# Fitting a minibinder to a bacterial pseudouridine synthase

This site on a bacterial pseudouridine synthase, an enzyme that converts uridine in RNA to pseudouridine, poses a mixed chemical problem. Positively charged arginines and lysines lie among histidines, aromatic rings and polar loops, and a binder must compensate for the water it displaces from them.

Target sequence: MARYILFHKPYGVLTQFTDPEGRPTLGDYIDLPGVYAAGRLDKDSEGLLLLTDDGQVLHRVTHPRWKLPKTYLVQVEGVPDEAALQKLREGVMVKGKRTAPAAVERLPSPPDLPPRKVRQYHPTPWLRITLREGRKRQVRRMTAAVGHPTLRLVRVAIGPLQLGDLPPGAWRELTEAERKALFRALGLPPDRRSPVKKAGLRRPRRQGRRKPRK

Starting 65-residue minibinder: DLREEAIEMLQELLEKYDDEEFREYIQYKIQILKKIKDLSDEELREWREDILEYVEEFEEEMEEQ

Folding the sequences together gives this model.
């Protein structure tokens, strides 16, 4: 039976289950065997991770072919003007390849997130950015390219899945509705049965002891 | 076949770099490939492409040091 877990990754936690140097990992928070992160967050990033043992979901959540949107709240250094926001929306050059179009808006006030201290030599407004691709450190590279380095990055949505009020370091199972919505977003049948079904000891289905095979 | 080729590529990458986070990512991908039985050839190619993009980004970070 496949598992589907939402986790709120805290700042400074590695997206892995073990670390030879004893740095904080997912294993310090999640005591479930056999699940893997569907996508990764940088050590210095926070927020929503999906974990599962379902291989199709693991693949499709992270690959841009399925265009699963991922939404971030981003605290940046300095106040971007409208020209900077528009560059982010249209795409910026990162490693010789322009980023795909993105939804970008400046938040009118700081989001209701657990506090974390960042440097405040300048105003540090927040942006909401939605991407349909997931290149490594992409949001940070995008905001830096328009002159507004990222100070704090929190993923708050993966497709239909929302971080909500899940506290940092906490995790929970998807609801049935969330699982169906996720499958629909990934182009999988919403009523798709888990690809791995594990039953306990199965009881015999035969009635009585007289059951010759034909 | 593509599955075995992908695993071989990942094992070579493990030997190329000592970075613990990189190694954990690569080991994770190997474990996934060994456990997932129903990936099509197209899905395997897409997995490979996703991994290579990660490797490219990691290699750029190493050059910045």

All structures and outcomes here are computed, so "stronger" and "weaker" reflect predictions rather than measured affinities. Each step changes the parent sequence, meaning the best binder design so far, and is compared with it.

## Helices 2 and 3 against the target

Q: What happens in step 1, which changes the binder's isoleucine 26 to valine, lysine 37 to glycine and glutamate 43 to methionine?

A: The variant is expected to bind about as well, and the parent sequence stays. In helix 3, Met43 trades glutamate's hydrogen bond to target Gln56 for packing against Gln56 and His59, perhaps an even exchange. Binder positions 26 and 37 make no lasting target contact before or after.

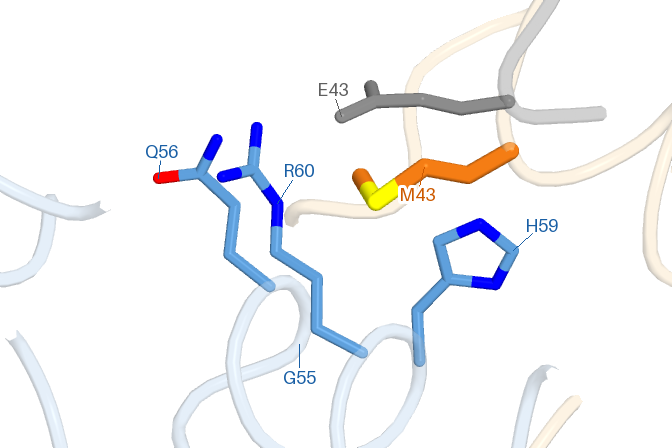
Glutamate 43 to methionine, with the old side chain gray, the new one orange, and target residues, including Gln56 and His59, blue. Each close-up shows one of several predicted models, with close polar atoms joined by dashes; the text counts only contacts that most of the models share.

Q: How does step 2 fare, with tyrosine 28 to phenylalanine, glutamate 42 to methionine and glutamate 46 to glutamine?

A: It is expected to be a weaker binder and is dropped. In the parent sequence, Tyr28 hydrogen-bonds to the backbone of target Ala37, while Glu42 and Glu46 form salt bridges with target Arg65. Removing the hydroxyl or the charges could be costly, but the variant cannot be placed reliably enough to tell.

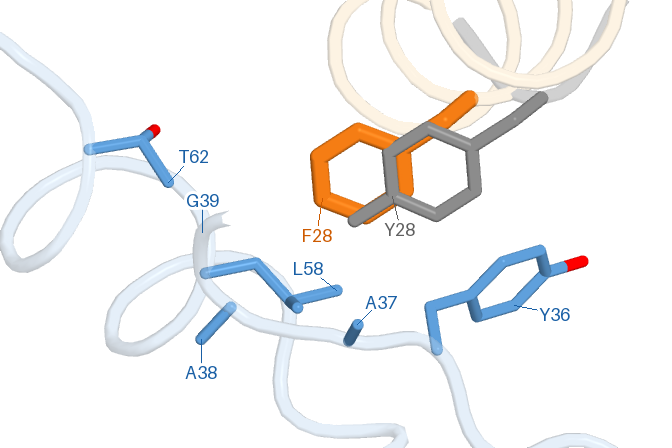
Tyrosine 28 to phenylalanine beside target Ala37, Ala38 and Gly39.

Q: What follows from glutamate 21 to lysine and isoleucine 32 to tyrosine in step 3?

A: A much weaker binder is expected, and neither change is kept. Binder Glu21 grazes target Arg40 and Lys136, and Ile32 rests against target Tyr36 and Leu58. Lysine might be repelled and tyrosine might crowd its neighbours, although the variant's position on the target is uncertain.

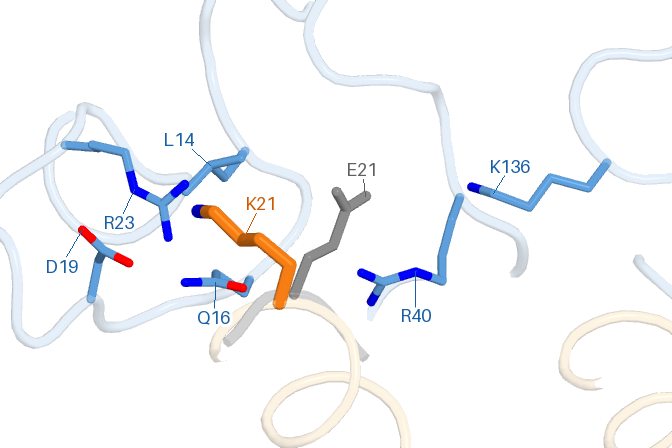
Glutamate 21 to lysine, overlaid on the earlier design's pose, near target Arg23, Arg40 and Lys136.

Q: What do lysine 35 to histidine and aspartate 50 to methionine do in step 4?

A: This design is expected to be a much stronger binder and becomes the parent sequence. His35, in helix 2, lies against target Tyr36 as lysine does. Met50, in helix 3, packs against target His63, which aspartate hardly reaches. A flexible nonpolar chain plausibly covers that ring at less cost than a well-hydrated carboxylate, but neither change is tested alone.

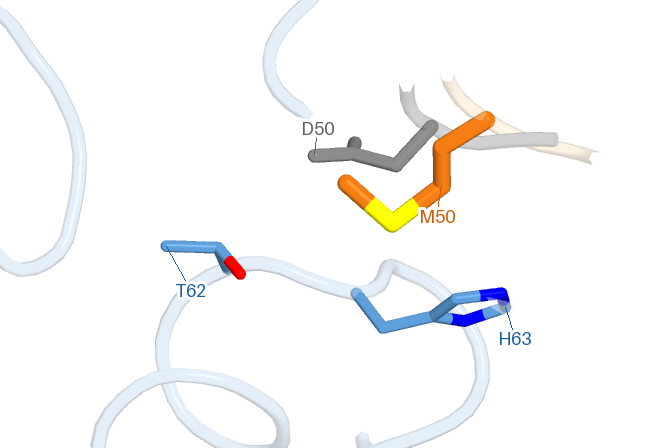
Aspartate 50 to methionine beside target Thr62 and His63.

Q: Step 5 changes glutamate 24 to aspartate, glutamine 27 to tyrosine and glutamine 31 to glutamate. What is the result?

A: It is expected to be a stronger binder, and these helix 2 changes carry forward. Asp24 keeps a salt bridge to target Arg23, loses that to Arg40 and sits near the target's like-charged Asp19. Tyr27 reaches target Pro20, whereas glutamine has no steady partner. Position 31 goes from skimming target Tyr36 to packing against Gln16, Phe17 and Tyr36, with a hydrogen bond to the Phe17 backbone. The broader hold on this target loop probably outweighs any repulsion.

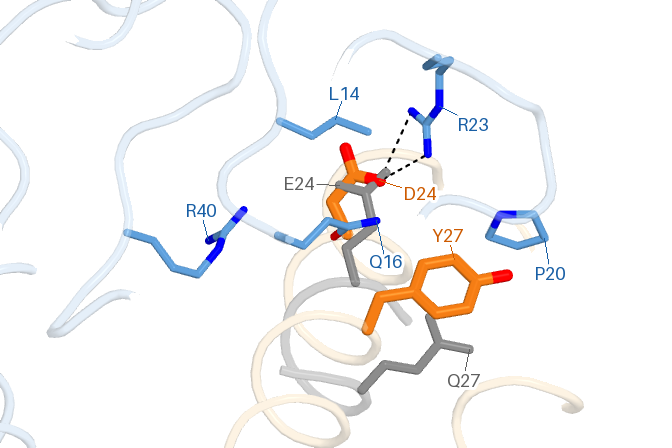
Glutamate 24 to aspartate and glutamine 27 to tyrosine near target Pro20, Arg23 and Arg40.

Q: How does this parent sequence respond in step 6 to lysine 37 to glycine and glutamate 43 to methionine?

A: Predicted binding is essentially unchanged, so neither is adopted. Binder position 37 still has no stable partner. Met43 adds target Gln56 to glutamate's existing contact with His59, but binder Trp47 stops packing against that histidine, possibly cancelling the gain.

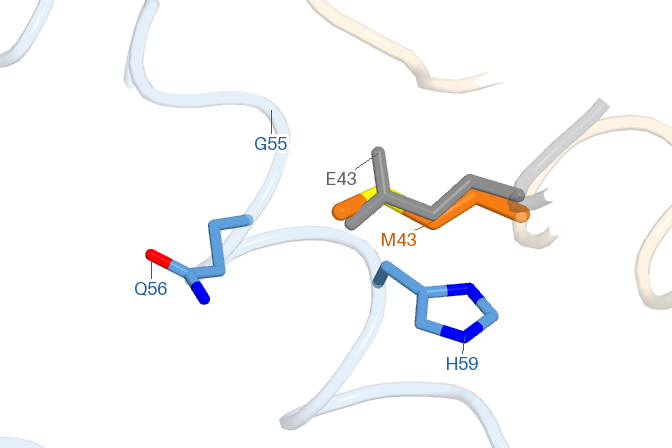
Glutamate 43 to methionine beside target Gly55, Gln56 and His59.

## The middle of helix 2 and the target loops

Q: What comes of step 7, with glutamate 20 to glutamine, tyrosine 28 to isoleucine and methionine 50 to phenylalanine?

A: The variant is expected to be a much weaker binder and is set aside. Neutral Gln20 gives up salt bridges to target Arg23 and Lys43. Tyr28 lies across target Ala37, Gly39 and Arg40, hydrogen-bonding to the backbone there, while Ile28 touches Gln16 instead. Phe50 spreads over target Thr62, His63 and Pro64, which apparently does not compensate.

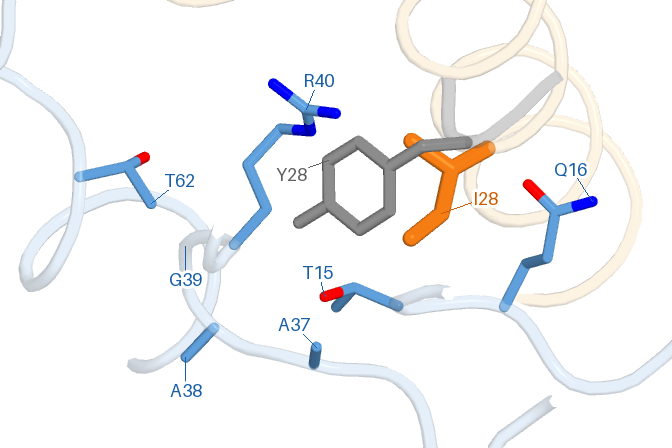
Tyrosine 28 to isoleucine among target Gln16, Ala37, Gly39 and Arg40.

Q: And step 8, with glutamate 31 to glutamine, isoleucine 32 to threonine and methionine 50 to phenylalanine?

A: Again a much weaker binder is expected, and the parent sequence stands. Gln31 loses glutamate's hold on target Gln16, Phe17 and Tyr36. The smaller, polar Thr32 keeps target Leu58 but leaves Tyr36, and position 50 shifts from target His63 to Pro64. Any of these could contribute.

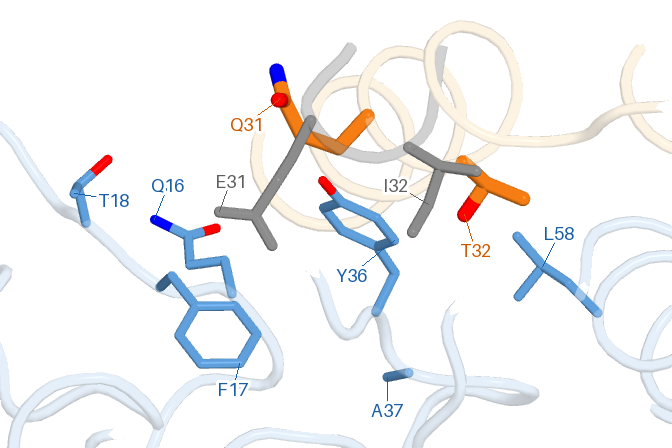
Glutamate 31 to glutamine and isoleucine 32 to threonine near target Phe17, Tyr36 and Leu58.

Q: Where do glutamate 31 to glycine and glutamate 43 to aspartate lead in step 9?

A: They are expected to make a much weaker binder and are discarded. Asp43 still meets target His59, but Gly31 has no side chain to reach target Phe17, and binder Tyr27 leaves target Pro20. Glycine, which also tends to destabilize helices, seems the likelier cause.

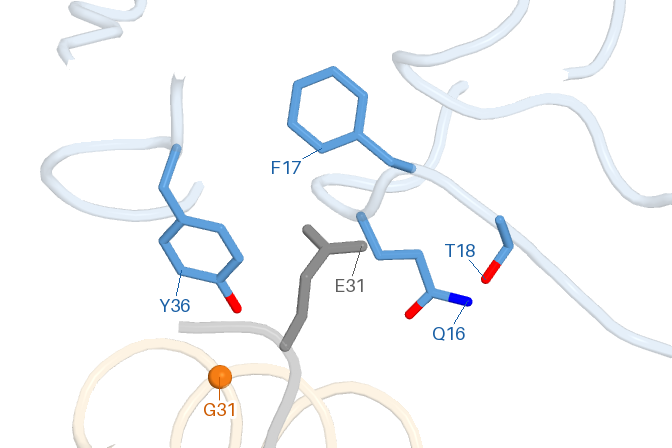
Glutamate 31 to glycine beside target Gln16, Phe17 and Tyr36.

Q: What about step 10, with glutamate 31 to arginine, histidine 35 to threonine and glutamate 57 to lysine?

A: The prediction is a much weaker binder, so nothing carries forward. No dependable arrangement of the complex emerges. Judging from the parent sequence, arginine is unlikely to replace Glu31's bond to the target backbone, threonine offers target Tyr36 less surface, and lysine cannot preserve Glu57's salt bridge with target Arg141.

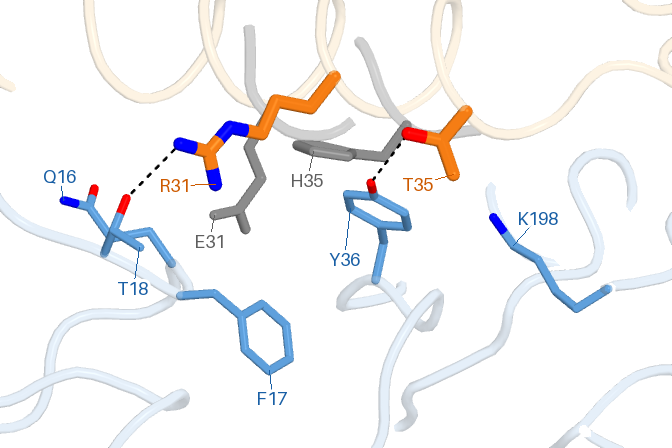
Glutamate 31 to arginine and histidine 35 to threonine near target Gln16, Phe17 and Tyr36.

Q: Step 11 combines isoleucine 32 to tryptophan, tyrosine 54 to aspartate and glutamate 57 to tyrosine. How does it compare?

A: It is expected to be a much weaker binder and is not kept. Trp32 retains target Tyr36 and Leu58, but its bulk may disturb binder Glu31, which stops packing against target Gln16 and Phe17. In helix 3, Asp54 loses tyrosine's contact with target Lys136, and Tyr57 forfeits the salt bridge to target Arg141.

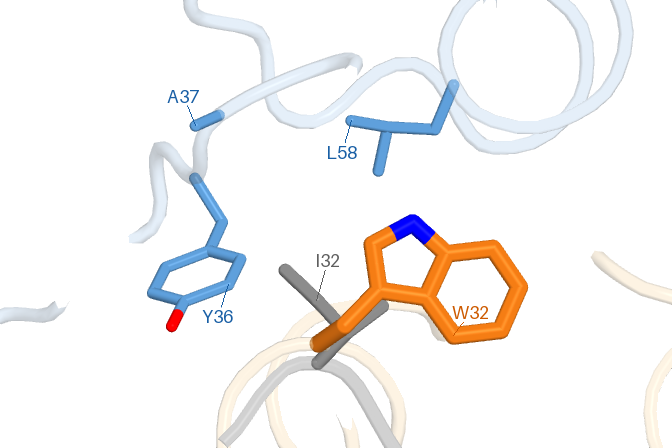
Isoleucine 32 to tryptophan beside target Tyr36, Ala37 and Leu58.

## The binder's connecting loop and its flanking helices

Q: What is the effect of glutamate 31 to asparagine, aspartate 38 to methionine and glutamate 43 to aspartate in step 12?

A: A much weaker binder is expected, leaving the parent sequence in place. The shorter Asn31 touches target Tyr36 but misses Gln16 and Phe17. In the loop, Met38 removes a like-charge encounter with target Asp54, but swaps a hydrogen bond to the Gly55 backbone for contact with Lys197. Asp43 stays against target His59. The lost bonds to the target backbone may explain the decline.

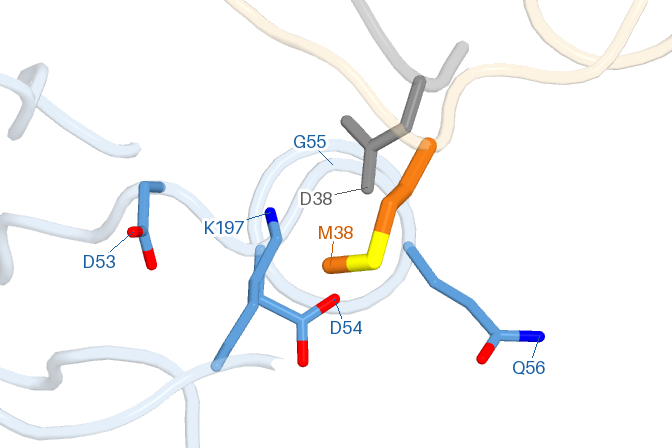
Aspartate 38 to methionine near target Asp54, Gly55 and Lys197.

Q: How does step 13 turn out, with isoleucine 36 to methionine and tyrosine 54 to glutamate?

A: This one is expected to be a weaker binder and is dropped. Met36 keeps target Tyr36, Asp53 and Leu58 and adds Asp54. Despite its opposite charge, Glu54 scarcely meets target Lys136, suggesting that a ring suits the lysine's hydrocarbon stem better. Binder Trp47 also loses target His59, so the cause stays open.

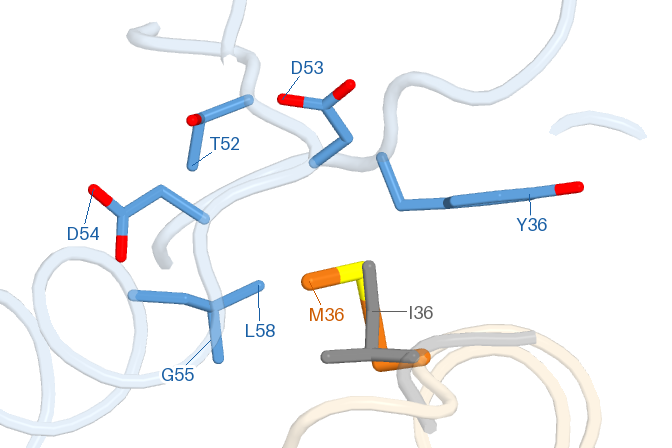
Isoleucine 36 to methionine among target Tyr36, Asp53, Asp54 and Leu58.

Q: What does step 14 give, with glutamate 21 to arginine, tyrosine 25 to phenylalanine and glutamate 31 to glutamine?

A: The variant is expected to be a much weaker binder, and the parent sequence remains. Arg21 turns a salt bridge with target Arg137 into a meeting of positive charges. Phe25 only brushes target Arg40, against which tyrosine packs, and Gln31 again loses the bond to target Phe17. Each is a plausible cost.

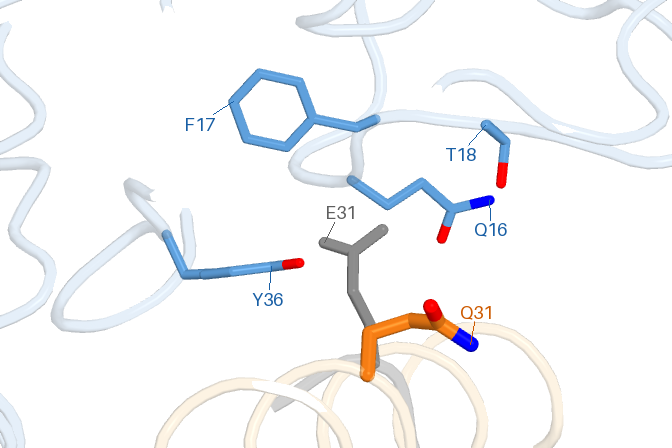
Glutamate 31 to glutamine beside target Gln16, Phe17 and Tyr36.

Q: What happens in step 15, with lysine 29 to tryptophan and glutamate 43 to methionine?

A: A stronger binder is expected, and it becomes the parent sequence. Trp29 rests on target Thr62, whereas lysine makes no lasting contact. Met43 keeps the packing against target His59 and gains a backbone hydrogen bond with it, while binder Trp47 moves its hydrogen bond from His59 to Thr62. Since Met43 brings no gain in steps 1 and 6, the added ring may matter more, alone or together with methionine.

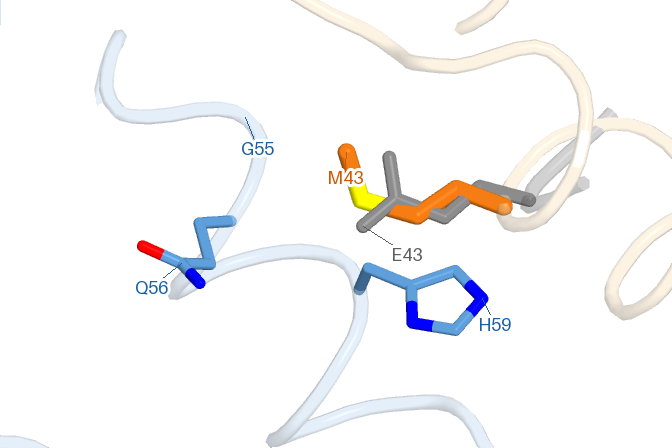
Glutamate 43 to methionine near target Gly55, Gln56 and His59.

Q: What do aspartate 1 to glycine, isoleucine 36 to methionine and glutamate 46 to aspartate do in step 16?

A: The design is expected to be a comparable binder and is not adopted. Position 1 has no steady target contact either way. Met36 preserves isoleucine's partners, and Asp46 keeps target His59, His63 and the Arg65 salt bridge. This tolerance of Met36 hints that the change at position 54 is the costly one in step 13.

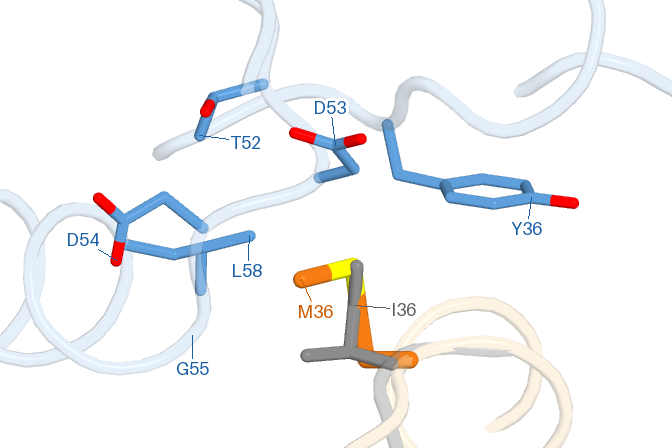
Isoleucine 36 to methionine beside target Tyr36, Asp53 and Leu58.

## The whole interface

The best design comes from step 15 and is expected to be a much stronger binder than the start. It carries Asp24, Tyr27, Trp29, Glu31, His35, Met43 and Met50.

Final sequence: DLREEAIEMLQELLEKYDDEEFRDYIYYWIEILKHIKDLSDEMLREWREMILEYVEEFEEEMEEQ

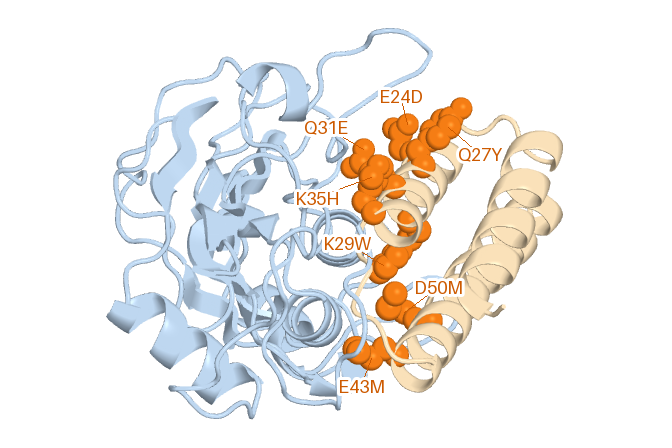
The final complex, with the target pale blue, the binder pale orange and side chains that differ from the start as orange spheres.

The predictions favor a well-packed centre flanked by acids. On helix 2, they favor Tyr28 and Glu31, which hydrogen-bond to the backbone of target loops, along with rings at 27, 29 and 35 against target Pro20, Thr62 and Tyr36. Target Leu58 suits isoleucine at binder position 32 and isoleucine or methionine at 36. On helix 3, Met43, Trp47 and Met50 cover the target surface around His59 and His63, either acid at 46 pairs with target Arg65, and Tyr54 lies against target Lys136. Acids at binder positions 20, 21, 24, 57, 61 and 64 meet the surrounding arginines and lysines.

The predictions disfavor designs that replace Tyr28 or Glu31, put a large ring or threonine at 32, phenylalanine at 50 or an acid at 54, or introduce positive charge at 21 or 57. Because these changes all come in combinations, each individual preference remains an inference.